# Nanobody mutations against a Uma2 family endonuclease

The target is a Uma2 family endonuclease from Chloroflexineae: MPTITAPPAPAPPAPPSDYSVLPAPAQAWTEADLLRLGHDDHRQYELVRGELRQMSPANSVHGNLEFRFAVALGKYLEQHPLGEGYTGDTGFQLSAEPLTIRSPDLAFIRTERLPTGSRPAFLPLAPDLVIEIVSPSESARTIAEKVSDYLAAGTRLLWIVYPEQQHVHEYRAAHAFHIYHAGDTLDGRDVLPGFRFALAALFG

The starting nanobody, numbered sequentially like the target: QLQLVESGGGLVQAGGSMRLSCAASGSIYNGFMGWHRQAPGKQRELVAAIKRNNTFYDDSVKGRFTISRDNTKNTVYLQMNSLKVEDTAVYYCARIGTGGVRFTYWGQGTQVTVSS

Predicted complex (target, then binder):
């Protein structure tokens, strides 16, 4: 008697995840591959130790916080032309081997560190300041990985923004960690002298 | 290569209203657009900015100025109500360069003069 076979159940919806991994080609993923993929859709791609990751789209809360930071940083730099600020569509090569290229939500680089002449598509340096705004789908592992990668590559000031908790975690070295709460004010330290940003203006 | 052309400036009495327009030569979809002004003897200052559904207003213009955008016409607007003499300035439309946070594309400006 053959076994009764029911029609296959519909696949469960894919759980939310903070990224997908694209299958590796016969040759390793390259910078050119990353540029080509980013050119063709609105999603961000990163290379993390040779692994090509497709990131989930940002939600509206993430976009609003990025906008508020960008306005604050831009206004500061108009009066203090110490370097260049970047939004989340700029990639930075943090390591050549294994190849790691990340695209932080915001970044800042002091003028003296910028390449002279024509700019490469991805800047071959860690920014002096990185701001990462955590999305709801991002795991604690992914955030810890980003922190480690930026600090190891030489980022001097790193702000990890937690929208749901209204916290900012500030890293200045792998072992230095401060939590700022909604009533506090961020300080640009020696990276952005005189930059202050009240978290009430960010989260309010 | 992006060109921004302001229009709509002129003379207006205090308490009056005026609408500035900024026509762009290319798409402003997802563009980070702003209006700056420069009063005589002062530094240029950002008064309003827009990207998608997010807006910013300087405290001196909140409640009086409204920034808006028409993506089908590639045009950004600044509606200015309850104008004051201190709003007198050259108004500039600007856009942040791709990937940056500073305004790198600028129009030539339009004069707004508010008489008492």
């Amino acid at each position: 008697m053959p076994t009764i076979t029911a029609p296959p159940a519909p696949a469960p919806p894919a759980p939310p995840s903070d990224y997908s991994v694209l299958p590796a080609p016969a040759q390793a993923w390259t910078e050119a591959d990353l540029l080509r993929l980013g050119h063709d859709d609105h999603r961000q791609y990163e290379l993390v130790r040779g692994e090509l990751r497709q990131m989930s789209p940002a939600n509206s809360v993430h976009g609003n916080l990025e906008f508020r930071f960008a306005v604050a940083l831009g206004k500061y730099l108009e009066q203090h032309p110490l370097g260049e600020g970047y939004t989340g569509d700029t990639g930075f090569q943090l390591s050549a081997e294994p190849l790691t290229i990340r695209s932080p939500d915001l970044a800042f680089i002091r003028t003296e560190r910028l390449p002279t002449g024509s700019r490469p598509a991805f800047l071959p340096l860690a920014p002096d300041l990185v701001i990462e705004i955590v999305s709801p789908s991002e795991s604690a592992r992914t955030i810890a990985e980003k922190v480690s990668d930026y600090l190891a590559a030489g980022t001097r000031l790193l702000w990890i923004v937690y929208p749901e908790q209204q916290h900012v975690h500030e890293y200045r070295a792998a072992h230095a960690f401060h939590i700022y709460h909604a009533g506090d004010t961020l300080d640009g330290r020696d990276v952005l002298p005189g930059f202050r940003f009240a978290l009430a203006a960010l989260f309010g | 290569q992006l060109q921004l052309v302001e229009s709509g400036g002129g003379l207006v009495q205090a308490g009056g209203s005026m609408r500035l327009s900024c026509a762009a030569s290319g798409s402003i979809y997802n563009g980070f657009m702003g209006w700056h002004r420069q009063a005589p003897g002062k530094q240029r200052e950002l008064v309003a900015a827009i990207k998608r559904n997010n807006t910013f207003y300087d405290d001196s213009v909140k409640g009086r100025f409204t920034i808006s955008r028409d993506n089908t016409k590639n045009t950004v607007y600044l509606q200015m109500n309850s104008l004051k003499v201190e709003d007198t300035a050259v108004y500039y439309c600007a856009r942040i360069g791709t990937g940056g946070v500073r305004f790198t594309y600028w129009g030539q400006g339009t004069q707004v003069t508010v008489s008492s």

Every structure and binding outcome here comes from prediction, with nothing measured.

## N54R/F56V

Problem: Does N54R/F56V affect binding?

Solution: It seems to: predicted binding weakens sharply. In the parent, binder N54 hydrogen-bonds to target N64, and binder F56 covers target F67, V71 and K75. The variant has no reliable pose, and either mutation could be responsible.

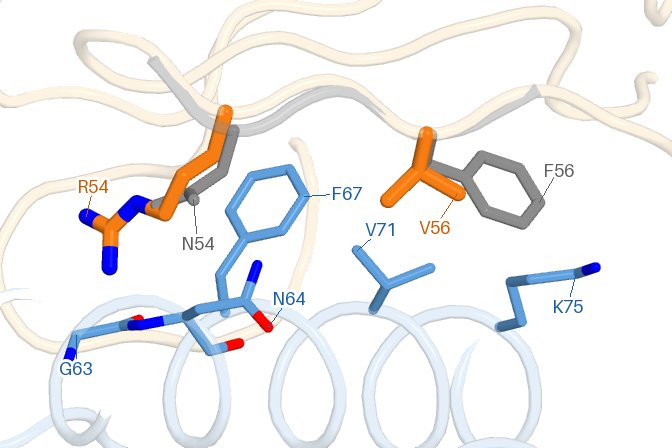
N54R/F56V overlaid on the parent's pose near target N64, F67 and V71, with old side chains gray, new ones orange and target residues blue. Dashes in these pictures mark polar contacts in a single prediction; the text goes by what most predictions agree on, which may be fewer bonds.

## N54I

Problem: Would you keep N54I or drop it?

Solution: Drop it; predicted binding suffers. The pose is uncertain, but isoleucine's side chain cannot hydrogen-bond to target N64, which may explain the loss.

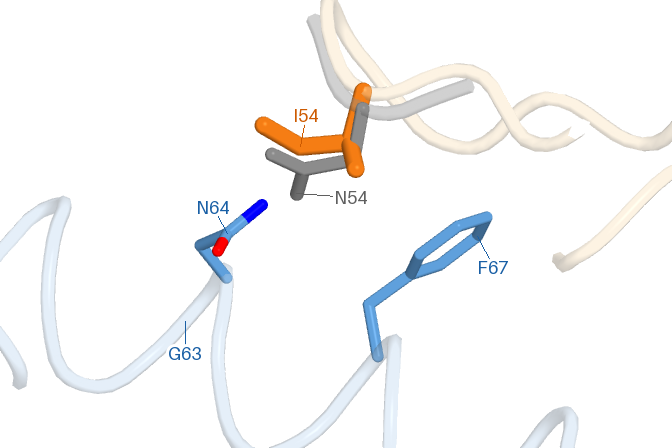
N54I overlaid on the parent's pose near target N64 and F67.

## A49V/N54R

Problem: Is A49V/N54R an improvement or a regression?

Solution: A large predicted regression, with no dependable pose. Binder A49 only grazes target F67 in the parent. Long, charged arginine may suit target N64 poorly, though its effect is not isolated.

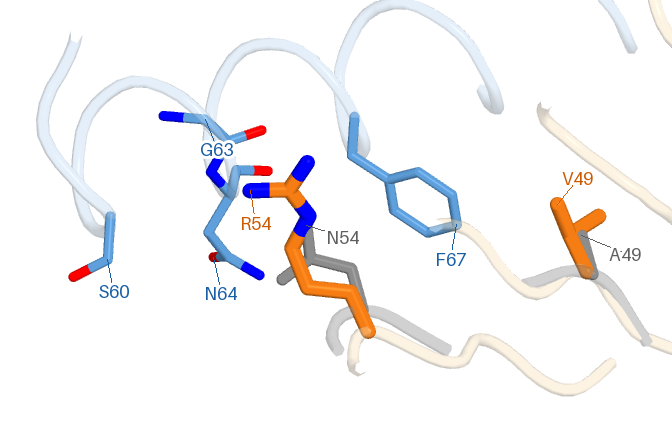
A49V/N54R overlaid on the parent's pose near target G63, N64 and F67.

## K51H

Problem: Could you tell me whether K51H loses or gains affinity?

Solution: It loses predicted affinity and cannot be placed reliably. Binder K51 lies against target F67, a fit that shorter, stiffer histidine may not reproduce.

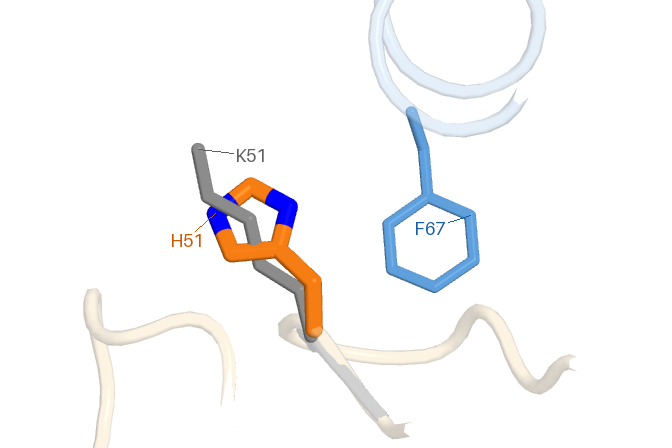
K51H overlaid on the parent's pose beside target F67.

## K51L/T55I/R102W

Problem: In which direction does K51L/T55I/R102W push binding?

Solution: Downward, in the prediction. In the parent, K51 contacts target F67, T55 skims it, and R102 meets target L77. Without a trustworthy pose, contacts cannot show which replacement hurts.

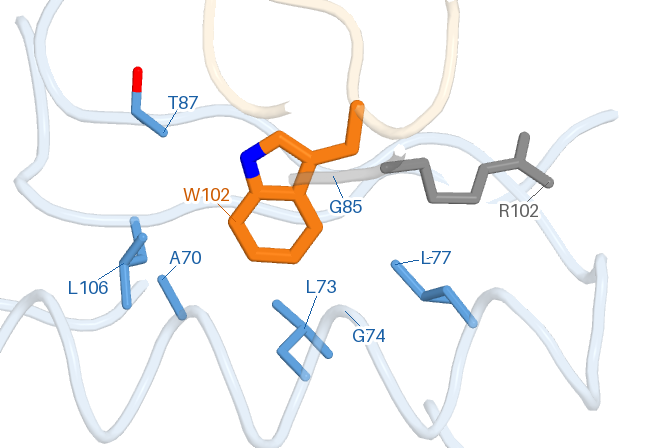
R102W near target L73, G74 and L77.

## G100R

Problem: Tell me whether G100R affects binding.

Solution: It seems to: predicted binding improves greatly, making this the new parent. Glycine at this CDR3 position hardly reaches the target. Arginine forms a salt bridge with target E84 and rests on target Y86, apparently outweighing the like charge of nearby target R119.

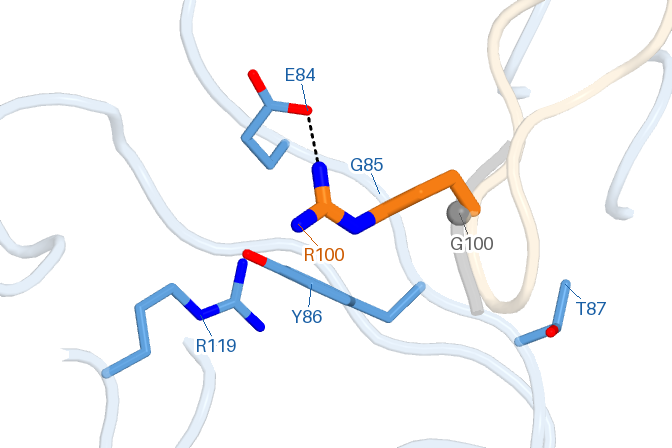
G100R near target E84, Y86 and R119.

## F32Y/F56L

Problem: Should F32Y/F56L be kept or dropped?

Solution: Drop it; predicted binding suffers badly. Binder residue 32 trades target V71 for T87, while L56 retains target F67 and V71 and adds R68. Binder N54 loses its hydrogen bond to target N64, and binder K62 nears the like-charged target R68, suggesting an unfavorable shift.

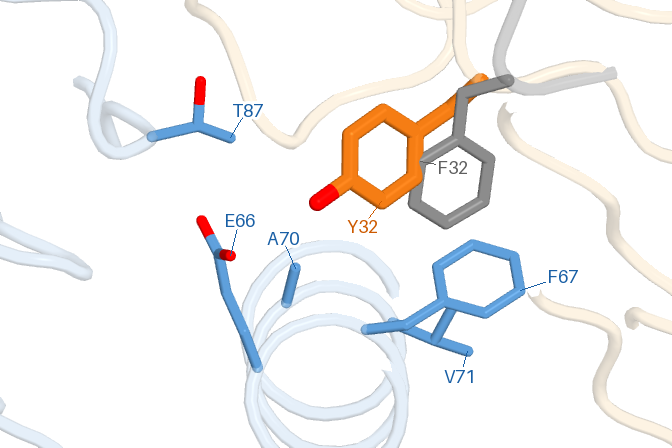
F32Y near target F67, A70, V71 and T87.

## F56V/V101T

Problem: Does F56V/V101T improve on the parent or regress?

Solution: It regresses steeply in the prediction, leaving no reliable pose. Binder V101 normally nestles among target A70, L73, G74 and G85. Adding a hydroxyl there could be costly, as could removing the binder's ring from target F67 and V71.

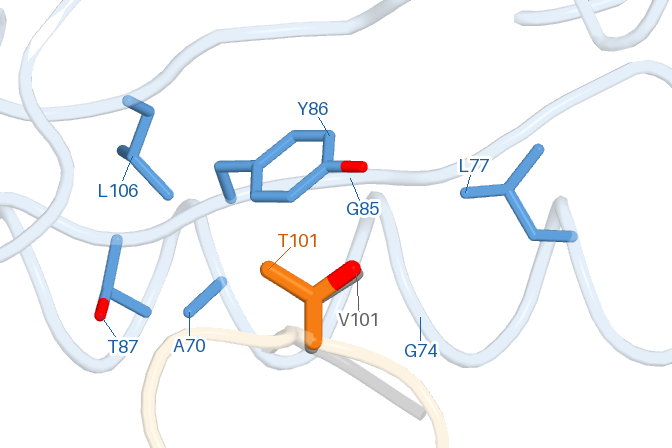
V101T near target A70, G74 and G85.

## F32Y

Problem: Please tell me whether F32Y alone loses or gains affinity.

Solution: It loses much predicted affinity. Binder F32, in CDR1, sits on target F67, A70 and V71. This nonpolar patch probably accommodates tyrosine's hydroxyl poorly, although the variant's pose is uncertain.

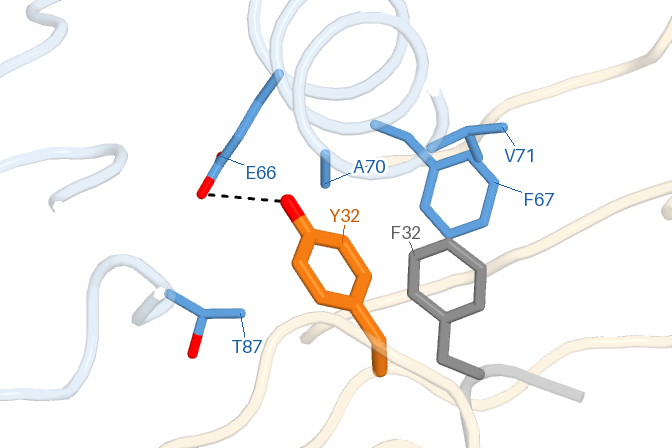
F32Y beside target F67, A70 and V71.

## R100F

Problem: Which way does R100F push binding?

Solution: Far downward, as modelled. Phenylalanine still touches target E84 and Y86, but the salt bridge disappears, and binder R102 leaves target L77. Bulk alone seems unable to replace the positive charge.

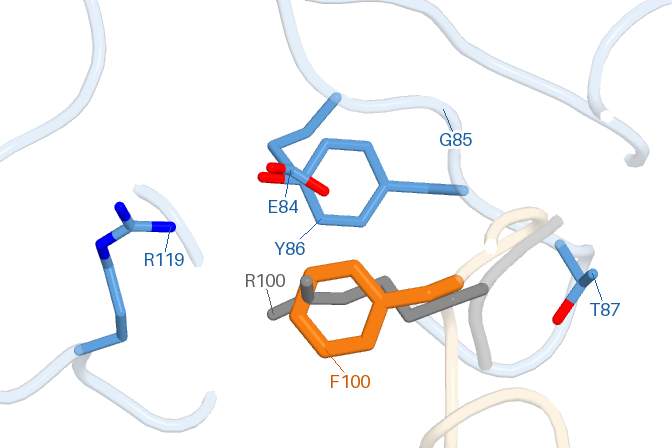
R100F near target E84 and Y86.

## N53D/V101L

Problem: Does N53D/V101L change binding?

Solution: It seems to: predicted binding improves, and both mutations carry forward. Binder L101 keeps the backbone hydrogen bond to target G85 and also reaches target L106, while residue 53 still has no steady contact. Elsewhere, binder D58 gains a salt bridge to target K75, and hydrogen bonds form to target Q79 and T90. Deeper packing may help, but neither mutation is tested alone.

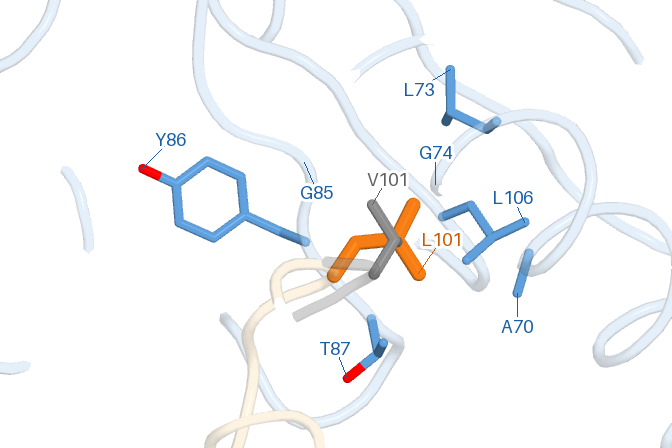
V101L near target L73, G85 and L106.

## A49I/I50L/G99Y

Problem: Would you keep or drop A49I/I50L/G99Y?

Solution: Drop it; predicted binding falls sharply. Binder residues 49 and 50 meet target F67 much as before, but Y99 loses glycine's backbone hydrogen bonds to target T87 and T90. Binder H36 also loses its bond to target E78. Tyrosine may displace CDR3, though the other mutations could contribute.

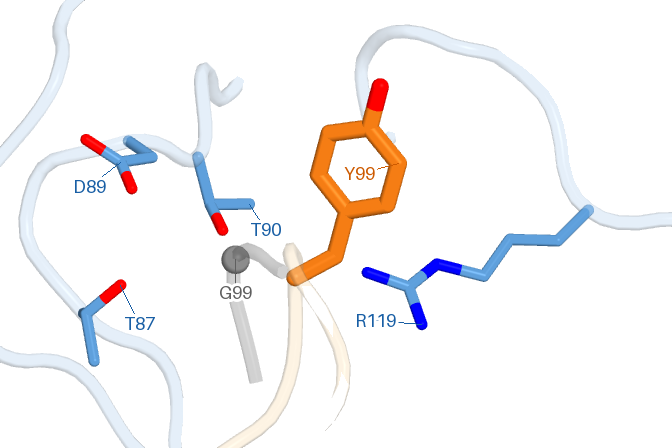
G99Y near target T87, D89 and T90.

## F32I/I96T/L101V

Problem: Is F32I/I96T/L101V an improvement or a regression?

Solution: A predicted improvement, and the new parent. Binder I32 keeps target F67 but gives up A70 and V71, binder V101 no longer reaches target L106, and residue 96 has no steady contact either way. Binder R102 regains target L77, but the salt bridge to target K75 goes. These contacts do not explain the gain.

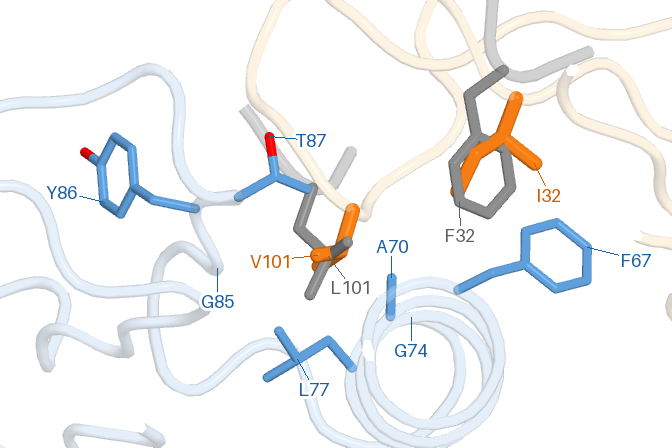
F32I/L101V near target F67, A70 and G85.

## G31Y/T96I

Problem: Could you say whether G31Y/T96I gains or loses affinity?

Solution: Neither, by prediction, so the parent stays. Neither position steadily touches the target before or after, which probably explains the tolerance.

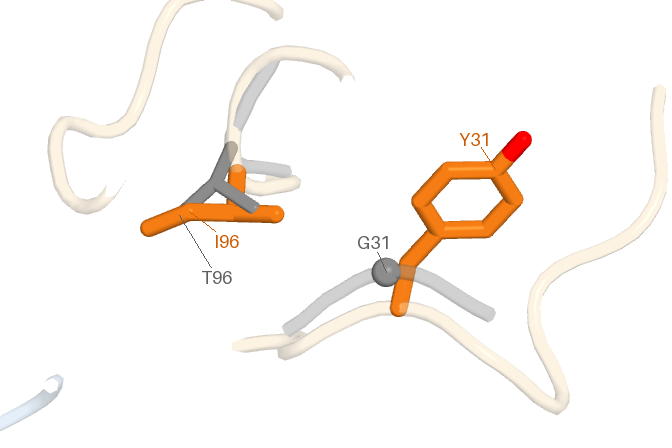
G31Y/T96I, with no target residue close enough to draw.

## R100G/V101A

Problem: In which direction does R100G/V101A move binding?

Solution: Steeply downward, as computed. Glycine forfeits the salt bridge to target E84 and the packing against Y86. Alanine keeps the backbone bond to target G85 but loses target A70 and G74. New contacts from binder R44 and W106 to target E78 apparently cannot compensate.

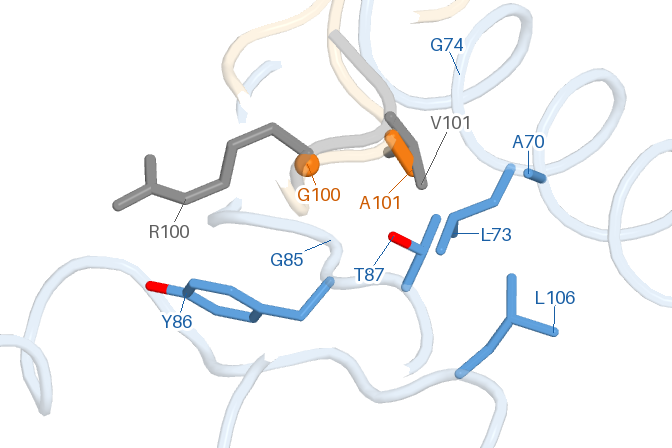
R100G/V101A near target A70, G74, G85 and Y86.

## I50F

Problem: Tell me whether I50F affects binding.

Solution: It doesn't appear to in the prediction, and the parent is retained. Both residues only brush target F67, so the ring likely adds little.

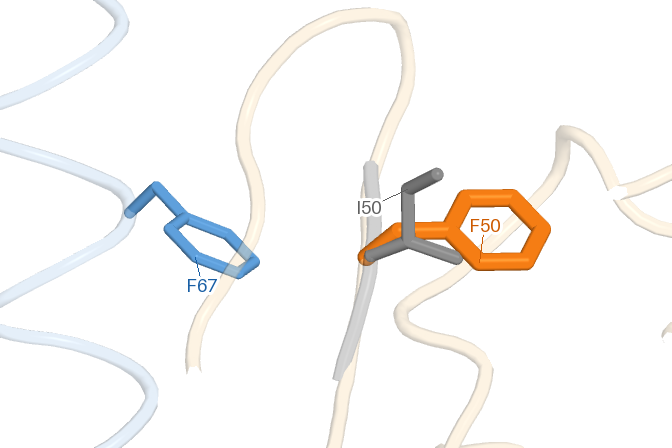
I50F near target F67.

## A49G/G99F/R100I

Problem: Would you keep A49G/G99F/R100I or drop it?

Solution: Drop it; predicted binding suffers heavily. Binder residue 49 stays peripheral, while F99 preserves the backbone bonds to target T87 and adds contact with target D89. Binder I100 cannot form the salt bridge to target E84, a plausible cause given R100F. Contacts with target K75, L77 and E78 are lost too.

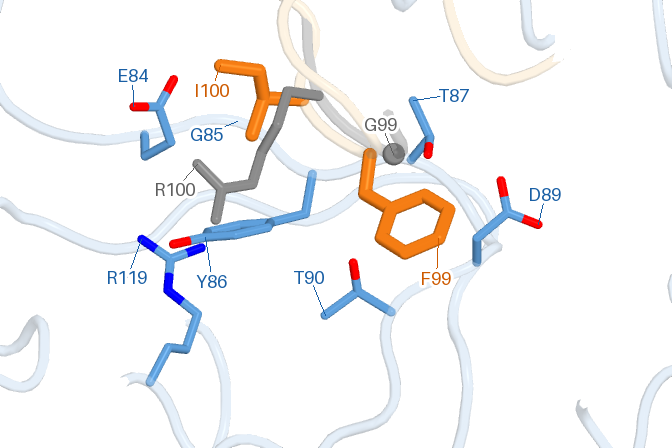
G99F/R100I near target E84, Y86, T87 and D89.

## What this target wants

The best design carries F32I/N53D/I96T/G100R and is predicted to bind far better than the start: QLQLVESGGGLVQAGGSMRLSCAASGSIYNGIMGWHRQAPGKQRELVAAIKRDNTFYDDSVKGRFTISRDNTKNTVYLQMNSLKVEDTAVYYCARTGTGRVRFTYWGQGTQVTVSS

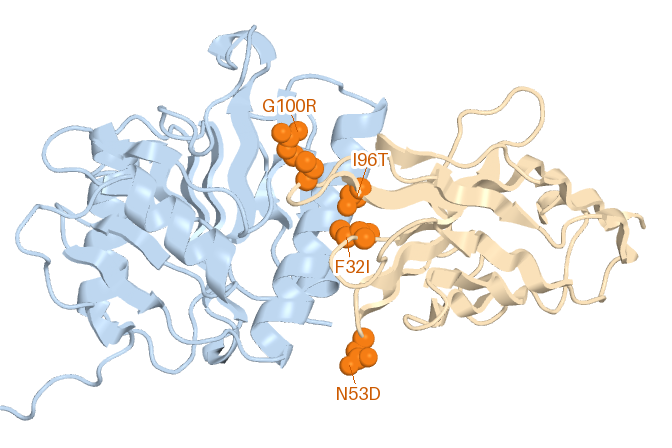
The final complex, with the target pale blue, the binder pale orange and side chains that differ from the start as orange spheres.

The predictions favor a CDR3 whose backbone pairs with target G85 and T87 through binder residues 101 and 99. Between them, arginine at 100 gives the clearest gain, pairing with target E84 and resting on Y86. Valine or leucine at binder 101 suits the nonpolar patch around target A70 and L73. Glycine is the safest choice at 99, although aromatic replacements appear only alongside other mutations.

Around target F67, the predictions favor isoleucine or phenylalanine at binder 32, lysine at 51, phenylalanine at 56, and asparagine at 54 to hydrogen-bond with target N64. Binder H36, L46 and R102 complete the interface at target E78, K75 and L77, respectively.

They disfavor tyrosine at binder 32, histidine at 51, losing asparagine at 54, and an uncharged residue at 100. Combinations that shrink binder F56 or put alanine or threonine at 101 also fare poorly, while extra bulk at 31 or 50 shows no predicted benefit.